Engineer: The target is a hemoglobin-like flavoprotein from Rhodobacterales: MTPKQVELVETSFKAFVPVAYQTTEDFYESLFRVSPHLRGLFPKDMQGLRKKLVETLTYVVNGLRYPDALLPVVRDLGRRHKGFRVEPGYYALVSAALIESMERAMGTAFGPEVKQAWKACITFLATEMITAGEAA

The starting design is a 63-residue minibinder: MRRRRLSPRQIAFLYFQHAVLVVAAYLIRRRRGRSDRRAREFYESVEEDVRFFSRLMREIGRQ

The predicted pose of the binder on its target:
Amino acid sequence: MTPKQVELVETSFKAFVPVAYQTTEDFYESLFRVSPHLRGLFPKDMQGLRKKLVETLTYVVNGLRYPDALLPVVRDLGRRHKGFRVEPGYYALVSAALIESMERAMGTAFGPEVKQAWKACITFLATEMITAGEAA
Amino acid sequence: MRRRRLSPRQIAFLYFQHAVLVVAAYLIRRRRGRSDRRAREFYESVEEDVRFFSRLMREIGRQ
Repeated sequence: MTPKQVELVETSFKAFVPVAYQTTEDFYESLFRVSPHLRGLFPKDMQGLRKKLVETLTYVVNGLRYPDALLPVVRDLGRRHKGFRVEPGYYALVSAALIESMERAMGTAFGPEVKQAWKACITFLATEMITAGEAA
Repeated sequence: MRRRRLSPRQIAFLYFQHAVLVVAAYLIRRRRGRSDRRAREFYESVEEDVRFFSRLMREIGRQ
């Protein structure tokens, strides 16, 4: 993950925000259709939750400028997810889903260099999480 | 309605949302912004969601 790749992610993320809202909405619609029993576990204000998830993603994207500052929490996450039995393959599923959503929404604005920048940033974080979980 | 298992993609996305919330809470807490009431309220709301998603992930892990 390079400083230029981080810049490309930050710049393209502004265009991705509306897509992130739609993707999150579609995700929960499908989740509750497949597993209606989960609806009762979630807060009644799902619009507020979805908005917050997108807003928190903005904080994470901005944090990529300081990757060394992220390492403690990313490693802690890797240990937590190992305890939840998160499989390493799940990180690849998330990466593919995010890339597909951005390609669909942004078309030519999501060129090969921007796509590679997103892959590099996700890979950096996922690799640190997996390594920390396996060492635990 | 039939009870169904969540797909690997659905589970992965819930874990992704948990990860985003945890990292965001960490970054907000490290900001110098305790005097900023709006930032403090947002942080507390994010931490509540972290606790919720942690409980949710434990429930899903019992499937």

Where do they meet?

Analyst: The binder's first helix lies along a largely hydrophobic site that includes target Phe27, Thr56, Val73, Leu77 and Tyr90. Its second helix reaches target Phe42, Lys52 and Phe84. Structures and outcomes alike are computed, not measured, with each effect drawn from comparing predicted interfaces. Every binder mutant builds on the reference, the best design so far, and replaces it only by ranking better.

Engineer: What do Asp49→Asn and Met57→His do in the second helix?

Analyst: The predicted effect is strongly negative. Asp49 forms a salt bridge with target Lys52, and Met57 rests against target Phe84. Losing charge or hydrophobic character may matter, but the mutant cannot be placed reliably.

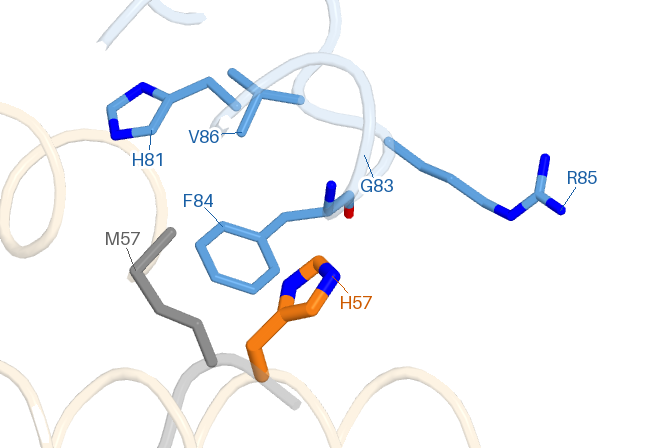
Met57→His overlaid on the earlier pose near target Phe84, with the old side chain gray, the new one orange and target residues blue. These views use one predicted model apiece and draw its polar contacts as dashes; the description keeps to bonds found in a majority of the models.

Engineer: And Leu14→Ile with Ala24→His, in the first helix?

Analyst: That ranks far worse. Position 14 loses target Phe27. His24 hydrogen-bonds to target Thr56, which alanine simply touches, but binder Ile28 loses target Tyr59, perhaps through crowding.

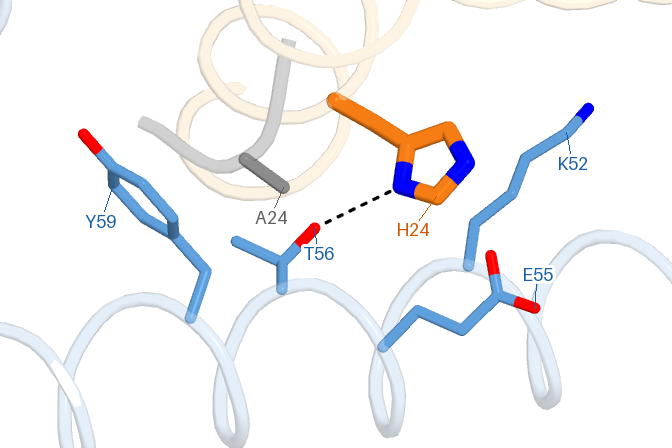
Ala24→His beside target Lys52, Thr56 and Tyr59.

Engineer: What about Met1→Ile and Phe13→Tyr?

Analyst: The ranking hardly moves. Position 1 has no stable contact either way, and both aromatic rings meet target Phe27, so the hydroxyl seems to add little.

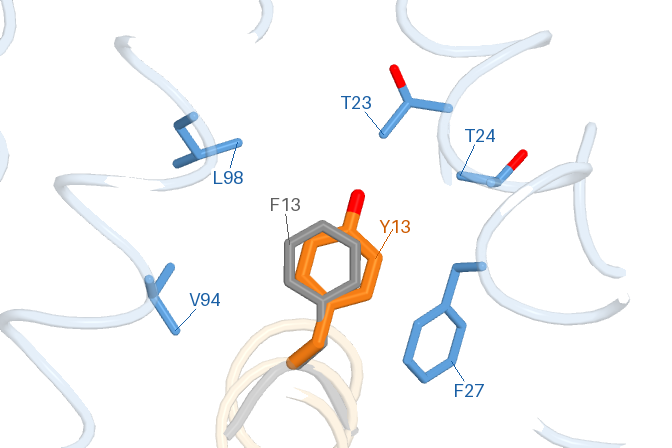
Phe13→Tyr near target Phe27 and Val94.

Engineer: How do Ser45→Glu and Met57→Phe fare?

Analyst: They score level with the reference. Glu45 touches target Lys52 without serine's hydrogen bonds, while Phe57 preserves the hydrophobic contact with target Phe84.

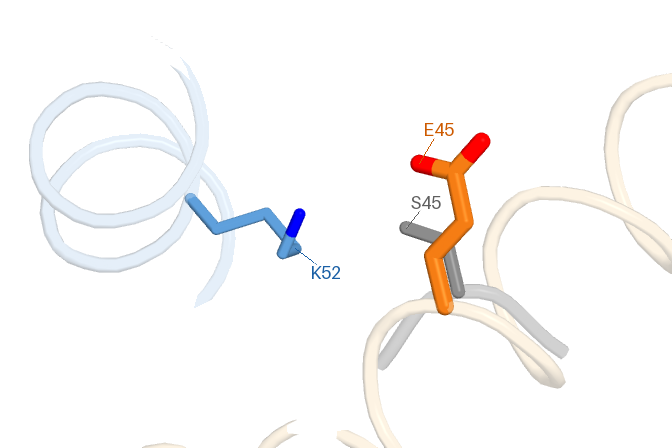
Ser45→Glu beside target Lys52.

Engineer: What follows from Arg4→Leu and Val23→Ile?

Analyst: This mutant ranks better and becomes the reference. Loop position 4 trades a backbone hydrogen bond to target Ser35 for light contact with target Leu38 and Leu41. Ile23, one carbon larger, keeps target Val60 and Val73 and adds Leu77. Either hydrophobic gain could contribute.

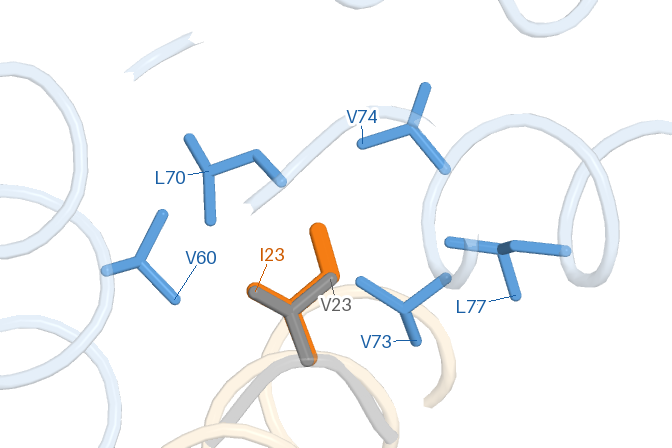
Val23→Ile among target Val60, Val73 and Leu77.

Engineer: And Ile23→Val with Asp49→Glu?

Analyst: The predicted effect is neutral. Val23 gives up target Leu77, while Glu49 retains the salt bridge to target Lys52. Isoleucine therefore looks dispensable, unless glutamate compensates.

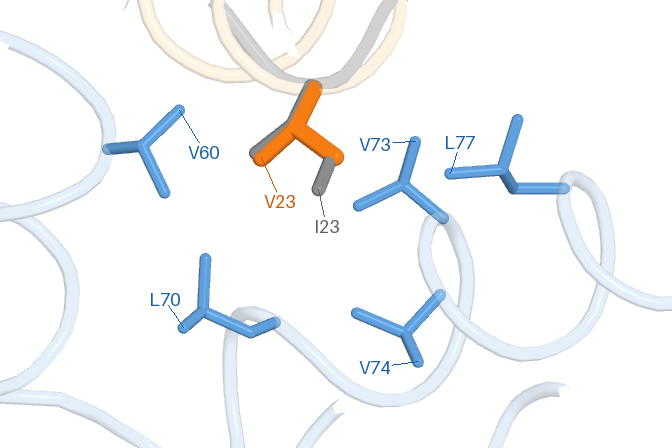
Ile23→Val among target Val60, Val73 and Leu77.

Engineer: What happens with Ala12→Glu and Tyr26→Leu?

Analyst: The mutant is expected to be a much weaker binder. Position 12 still meets target Leu93, and position 26 keeps target Val73 while adding Asp76. A carboxylate beside leucine may be costly to bury, though the pairing leaves that uncertain.

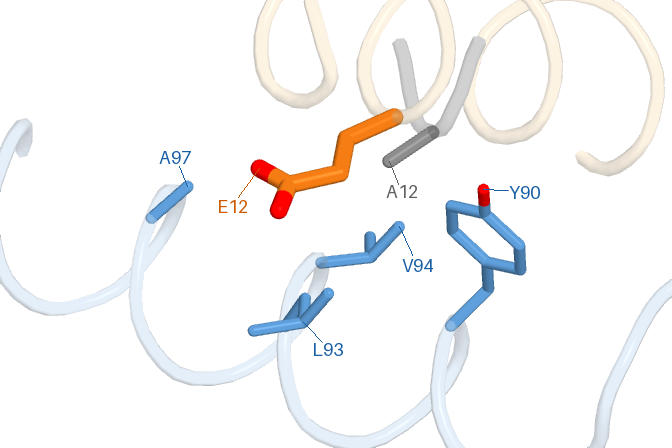
Ala12→Glu near target Tyr90 and Leu93.

Engineer: How about Arg2→Pro, Ala19→Leu and Leu21→Phe?

Analyst: Together they score below the reference. Pro2 grazes target His37, Leu19 reaches beyond target Leu77 to Met129, and Phe21 spreads from target Thr56 to Leu49, Lys52 and Leu53. However, binder Ile23 loses target Leu77, suggesting that the added bulk displaces existing packing.

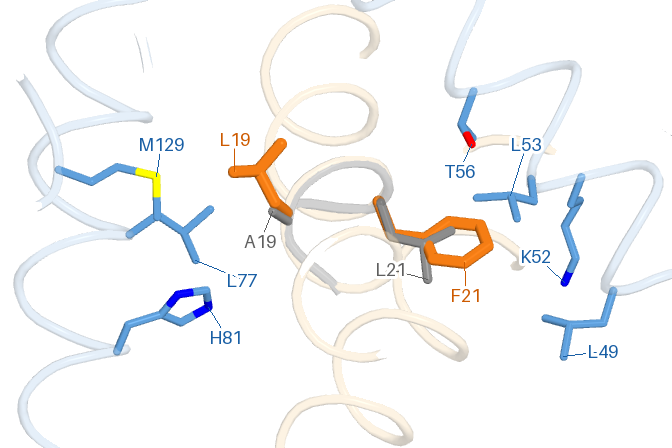
Leu21→Phe and Ala19→Leu with target Leu53, Thr56, Leu77 and Met129.

Engineer: What do Leu4→Lys and Ala24→Ile give?

Analyst: They are predicted to destabilize the complex greatly. Lys4 restores the backbone bond to target Ser35, and Ile24 extends from target Thr56 to Tyr59 and Val60. Yet binder Phe13 and Leu14 lose target Tyr28, so a larger residue at 24 may shift the helix.

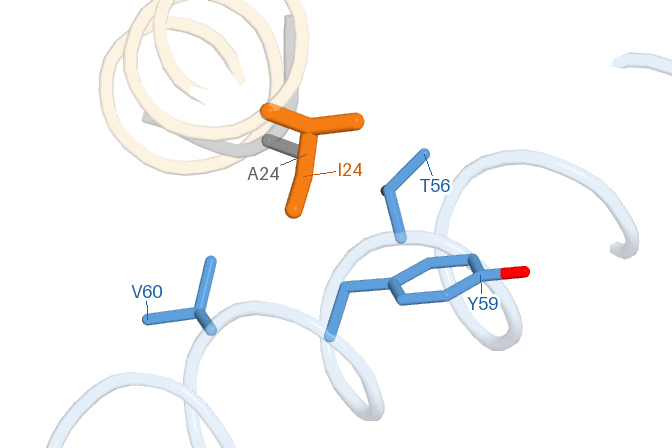
Ala24→Ile against target Thr56, Tyr59 and Val60.

Engineer: And Ile23→Pro with Arg58→Leu?

Analyst: This pair scores far below the reference. Position 58 keeps target Phe84, but position 23 loses target Val60. Proline lacks the backbone hydrogen a helix needs, making distortion a plausible cause.

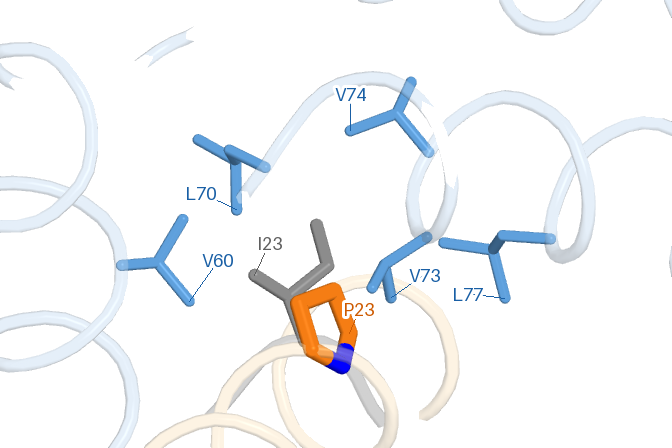
Ile23→Pro near target Val60, Val73 and Leu77.

Engineer: What about Arg2→Pro with Asp49→Thr?

Analyst: The predicted effect is positive, and both enter the reference. Pro2 lies against target His37, where arginine has no lasting contact, and binder Met1 gains target Leu41. Thr49 replaces the salt bridge to target Lys52 with a hydrogen bond, so a charge there appears unnecessary.

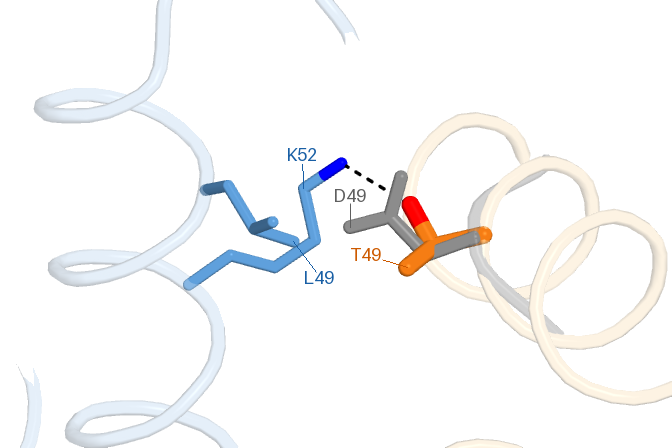
Asp49→Thr beside target Leu49 and Lys52.

Engineer: How do Ala19→Leu and Ile28→Leu compare?

Analyst: They rank much worse. Position 28 keeps target Tyr59. Leu19 again adds target Met129, while binder Ile23 loses target Val73 and Leu77, possibly because residues a helical turn apart compete for room.

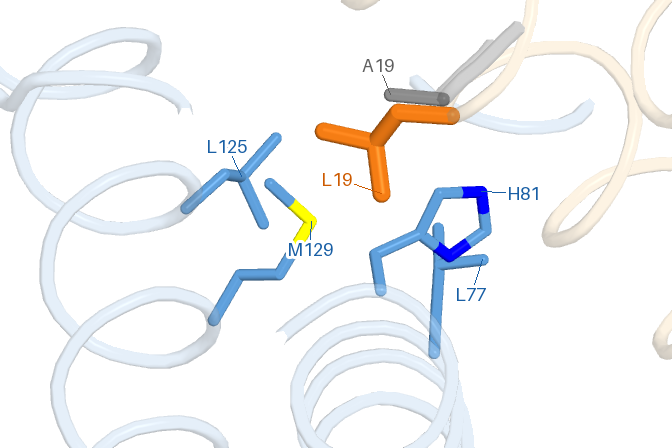
Ala19→Leu near target Leu77 and Met129.

Engineer: What comes of Pro2→Tyr, Tyr15→Met and Phe53→Val?

Analyst: A weaker binder is expected. Tyr2 retains target His37, and Met15 keeps target Val86 and Tyr90 while gaining neighbors. Val53 loses faint contacts with target Tyr28, Phe42 and Leu49. Removing rings at 15 and 53 may matter, but the contacts offer no clear explanation.

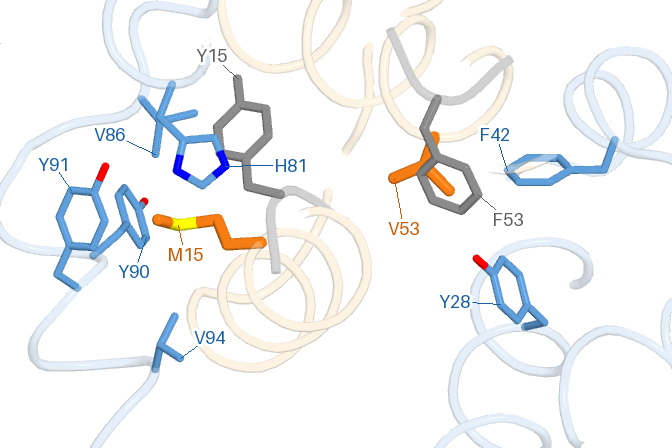
Tyr15→Met and Phe53→Val with target Tyr28, Phe42, Val86 and Tyr90.

Engineer: And Pro2→Arg, His18→Gly and Thr49→Glu?

Analyst: The predicted effect is sharply negative, with no dependable pose. In the reference, these positions meet target His37, His81 and Lys52, respectively. Glycine cannot make histidine's hydrogen bond and may loosen the helix. It is the likeliest cause, since Arg2 and Glu49 are tolerated in an earlier mutant.

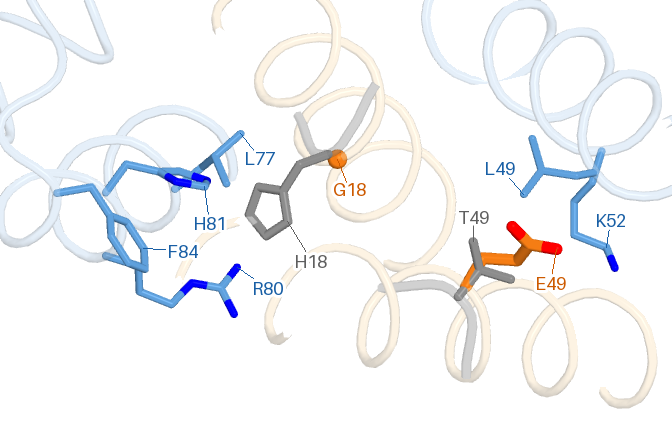
Thr49→Glu and His18→Gly with target Lys52 and His81.

Engineer: What do Phe13→Met, Leu21→Phe and Tyr26→Glu do?

Analyst: They are predicted to stabilize the complex and carry forward. Flexible Met13 adds target Val94 to Phe27 and Ala97. The broader Phe21 adds target Leu49 and Lys52 to Leu53 and Thr56. Glu26 keeps target Val73 but loses a hydrogen bond to the backbone of target Ala69. Wider packing may outweigh that loss, though no mutation is isolated.

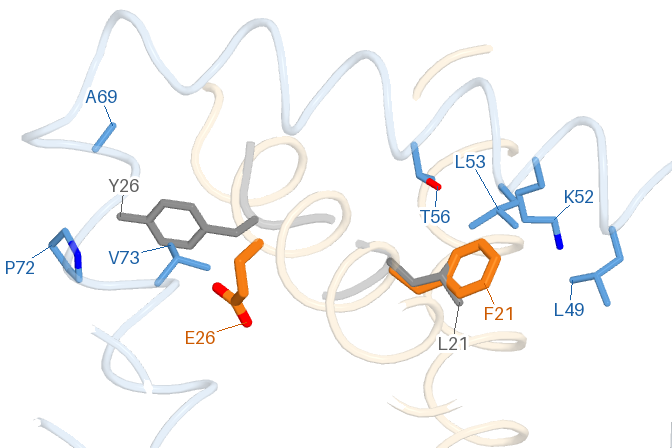
Leu21→Phe and Tyr26→Glu with target Leu49, Lys52, Ala69 and Val73.

Engineer: How about Ala19→Leu, Phe53→Tyr and Glu59→Ile?

Analyst: The mutant roughly ties with the reference. Leu19 adds target Met129, Tyr53 gains a hydrogen bond to target Tyr28, and Ile59 newly brushes target Leu41. Binder His18 loses its bond to target His81, so gains and losses may cancel.

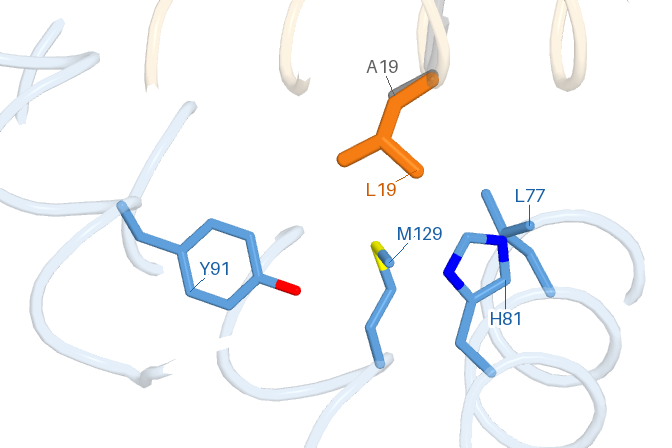
Ala19→Leu near target Leu77, His81 and Met129.

Engineer: And Leu27→Met with Glu59→Ile?

Analyst: No appreciable change is predicted. Met27 settles against target Tyr59, which leucine only skims, and Ile59 again grazes target Leu41. These contacts seem to add little.

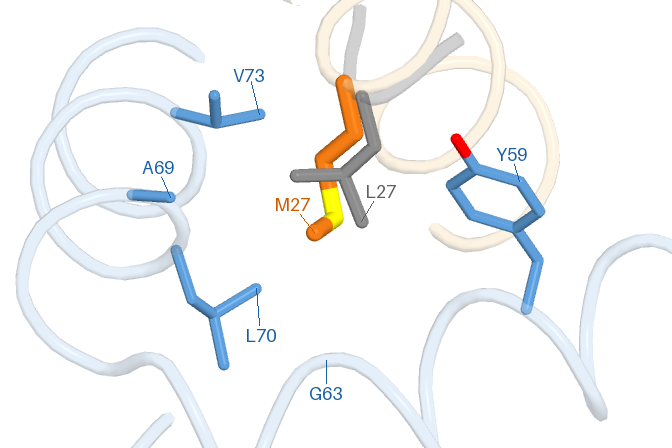
Leu27→Met near target Tyr59, Ala69 and Leu70.

Engineer: What about Arg30→His and Arg31→Thr, where the first helix ends?

Analyst: They rank about the same. Position 30 exchanges target Val73 for a glancing contact with target Ala69, and position 31 loses its hydrogen bond to target Tyr59. Neither arginine appears essential.

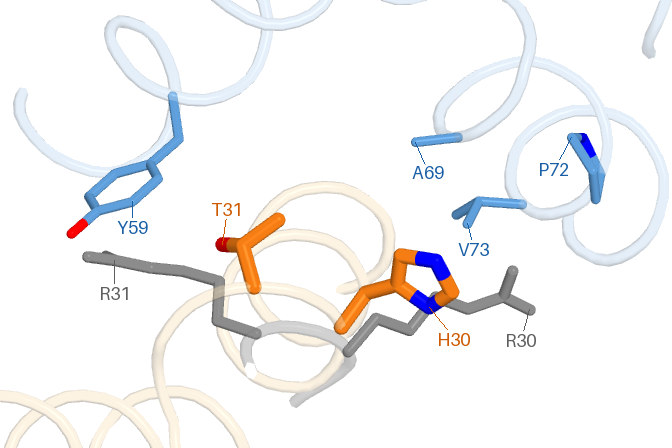
Arg30→His and Arg31→Thr near target Tyr59, Ala69 and Val73.

Engineer: Which design is best overall?

Analyst: The one carrying Arg2→Pro, Arg4→Leu, Phe13→Met, Leu21→Phe, Val23→Ile, Tyr26→Glu and Asp49→Thr. It ranks far better than the start, with a confidently predicted interface.

Its sequence is: MPRLRLSPRQIAMLYFQHAVFVIAAELIRRRRGRSDRRAREFYESVEETVRFFSRLMREIGRQ

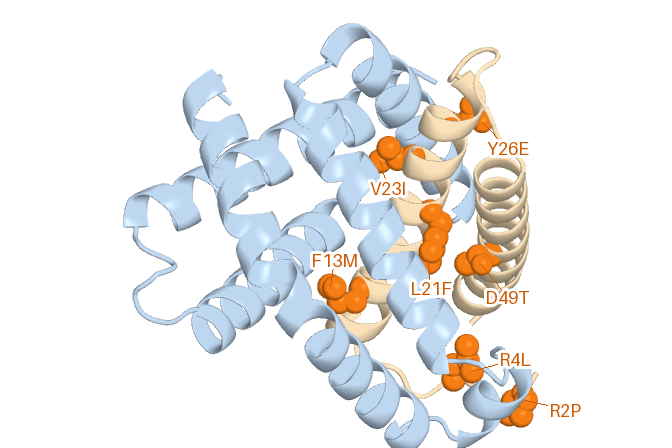
The final complex, with the target pale blue, the binder pale orange and side chains that differ from the start as orange spheres.

Engineer: So what does this target want from a binder?

Analyst: The predictions favor a first helix with a broad hydrophobic face: flexible Met13 by target Phe27 and Val94, aromatic Tyr15 by target Tyr90, aromatic Phe21 by target Leu53, and isoleucine or valine at 23 by target Val60 and Val73. They also favor hydrogen bonds from His18 to target His81 and from Thr49 to target Lys52, plus nonpolar Pro2 and Leu4 near target His37 and Leu38.

They lean toward small residues at binder positions 12, 19 and 24, although leucine at 19 is tolerated in one combination. The changes to avoid appear to be charge at 12, bulk at 24, glycine at 18 and proline at 23. Because the mutations come in groups, each of these preferences remains an inference.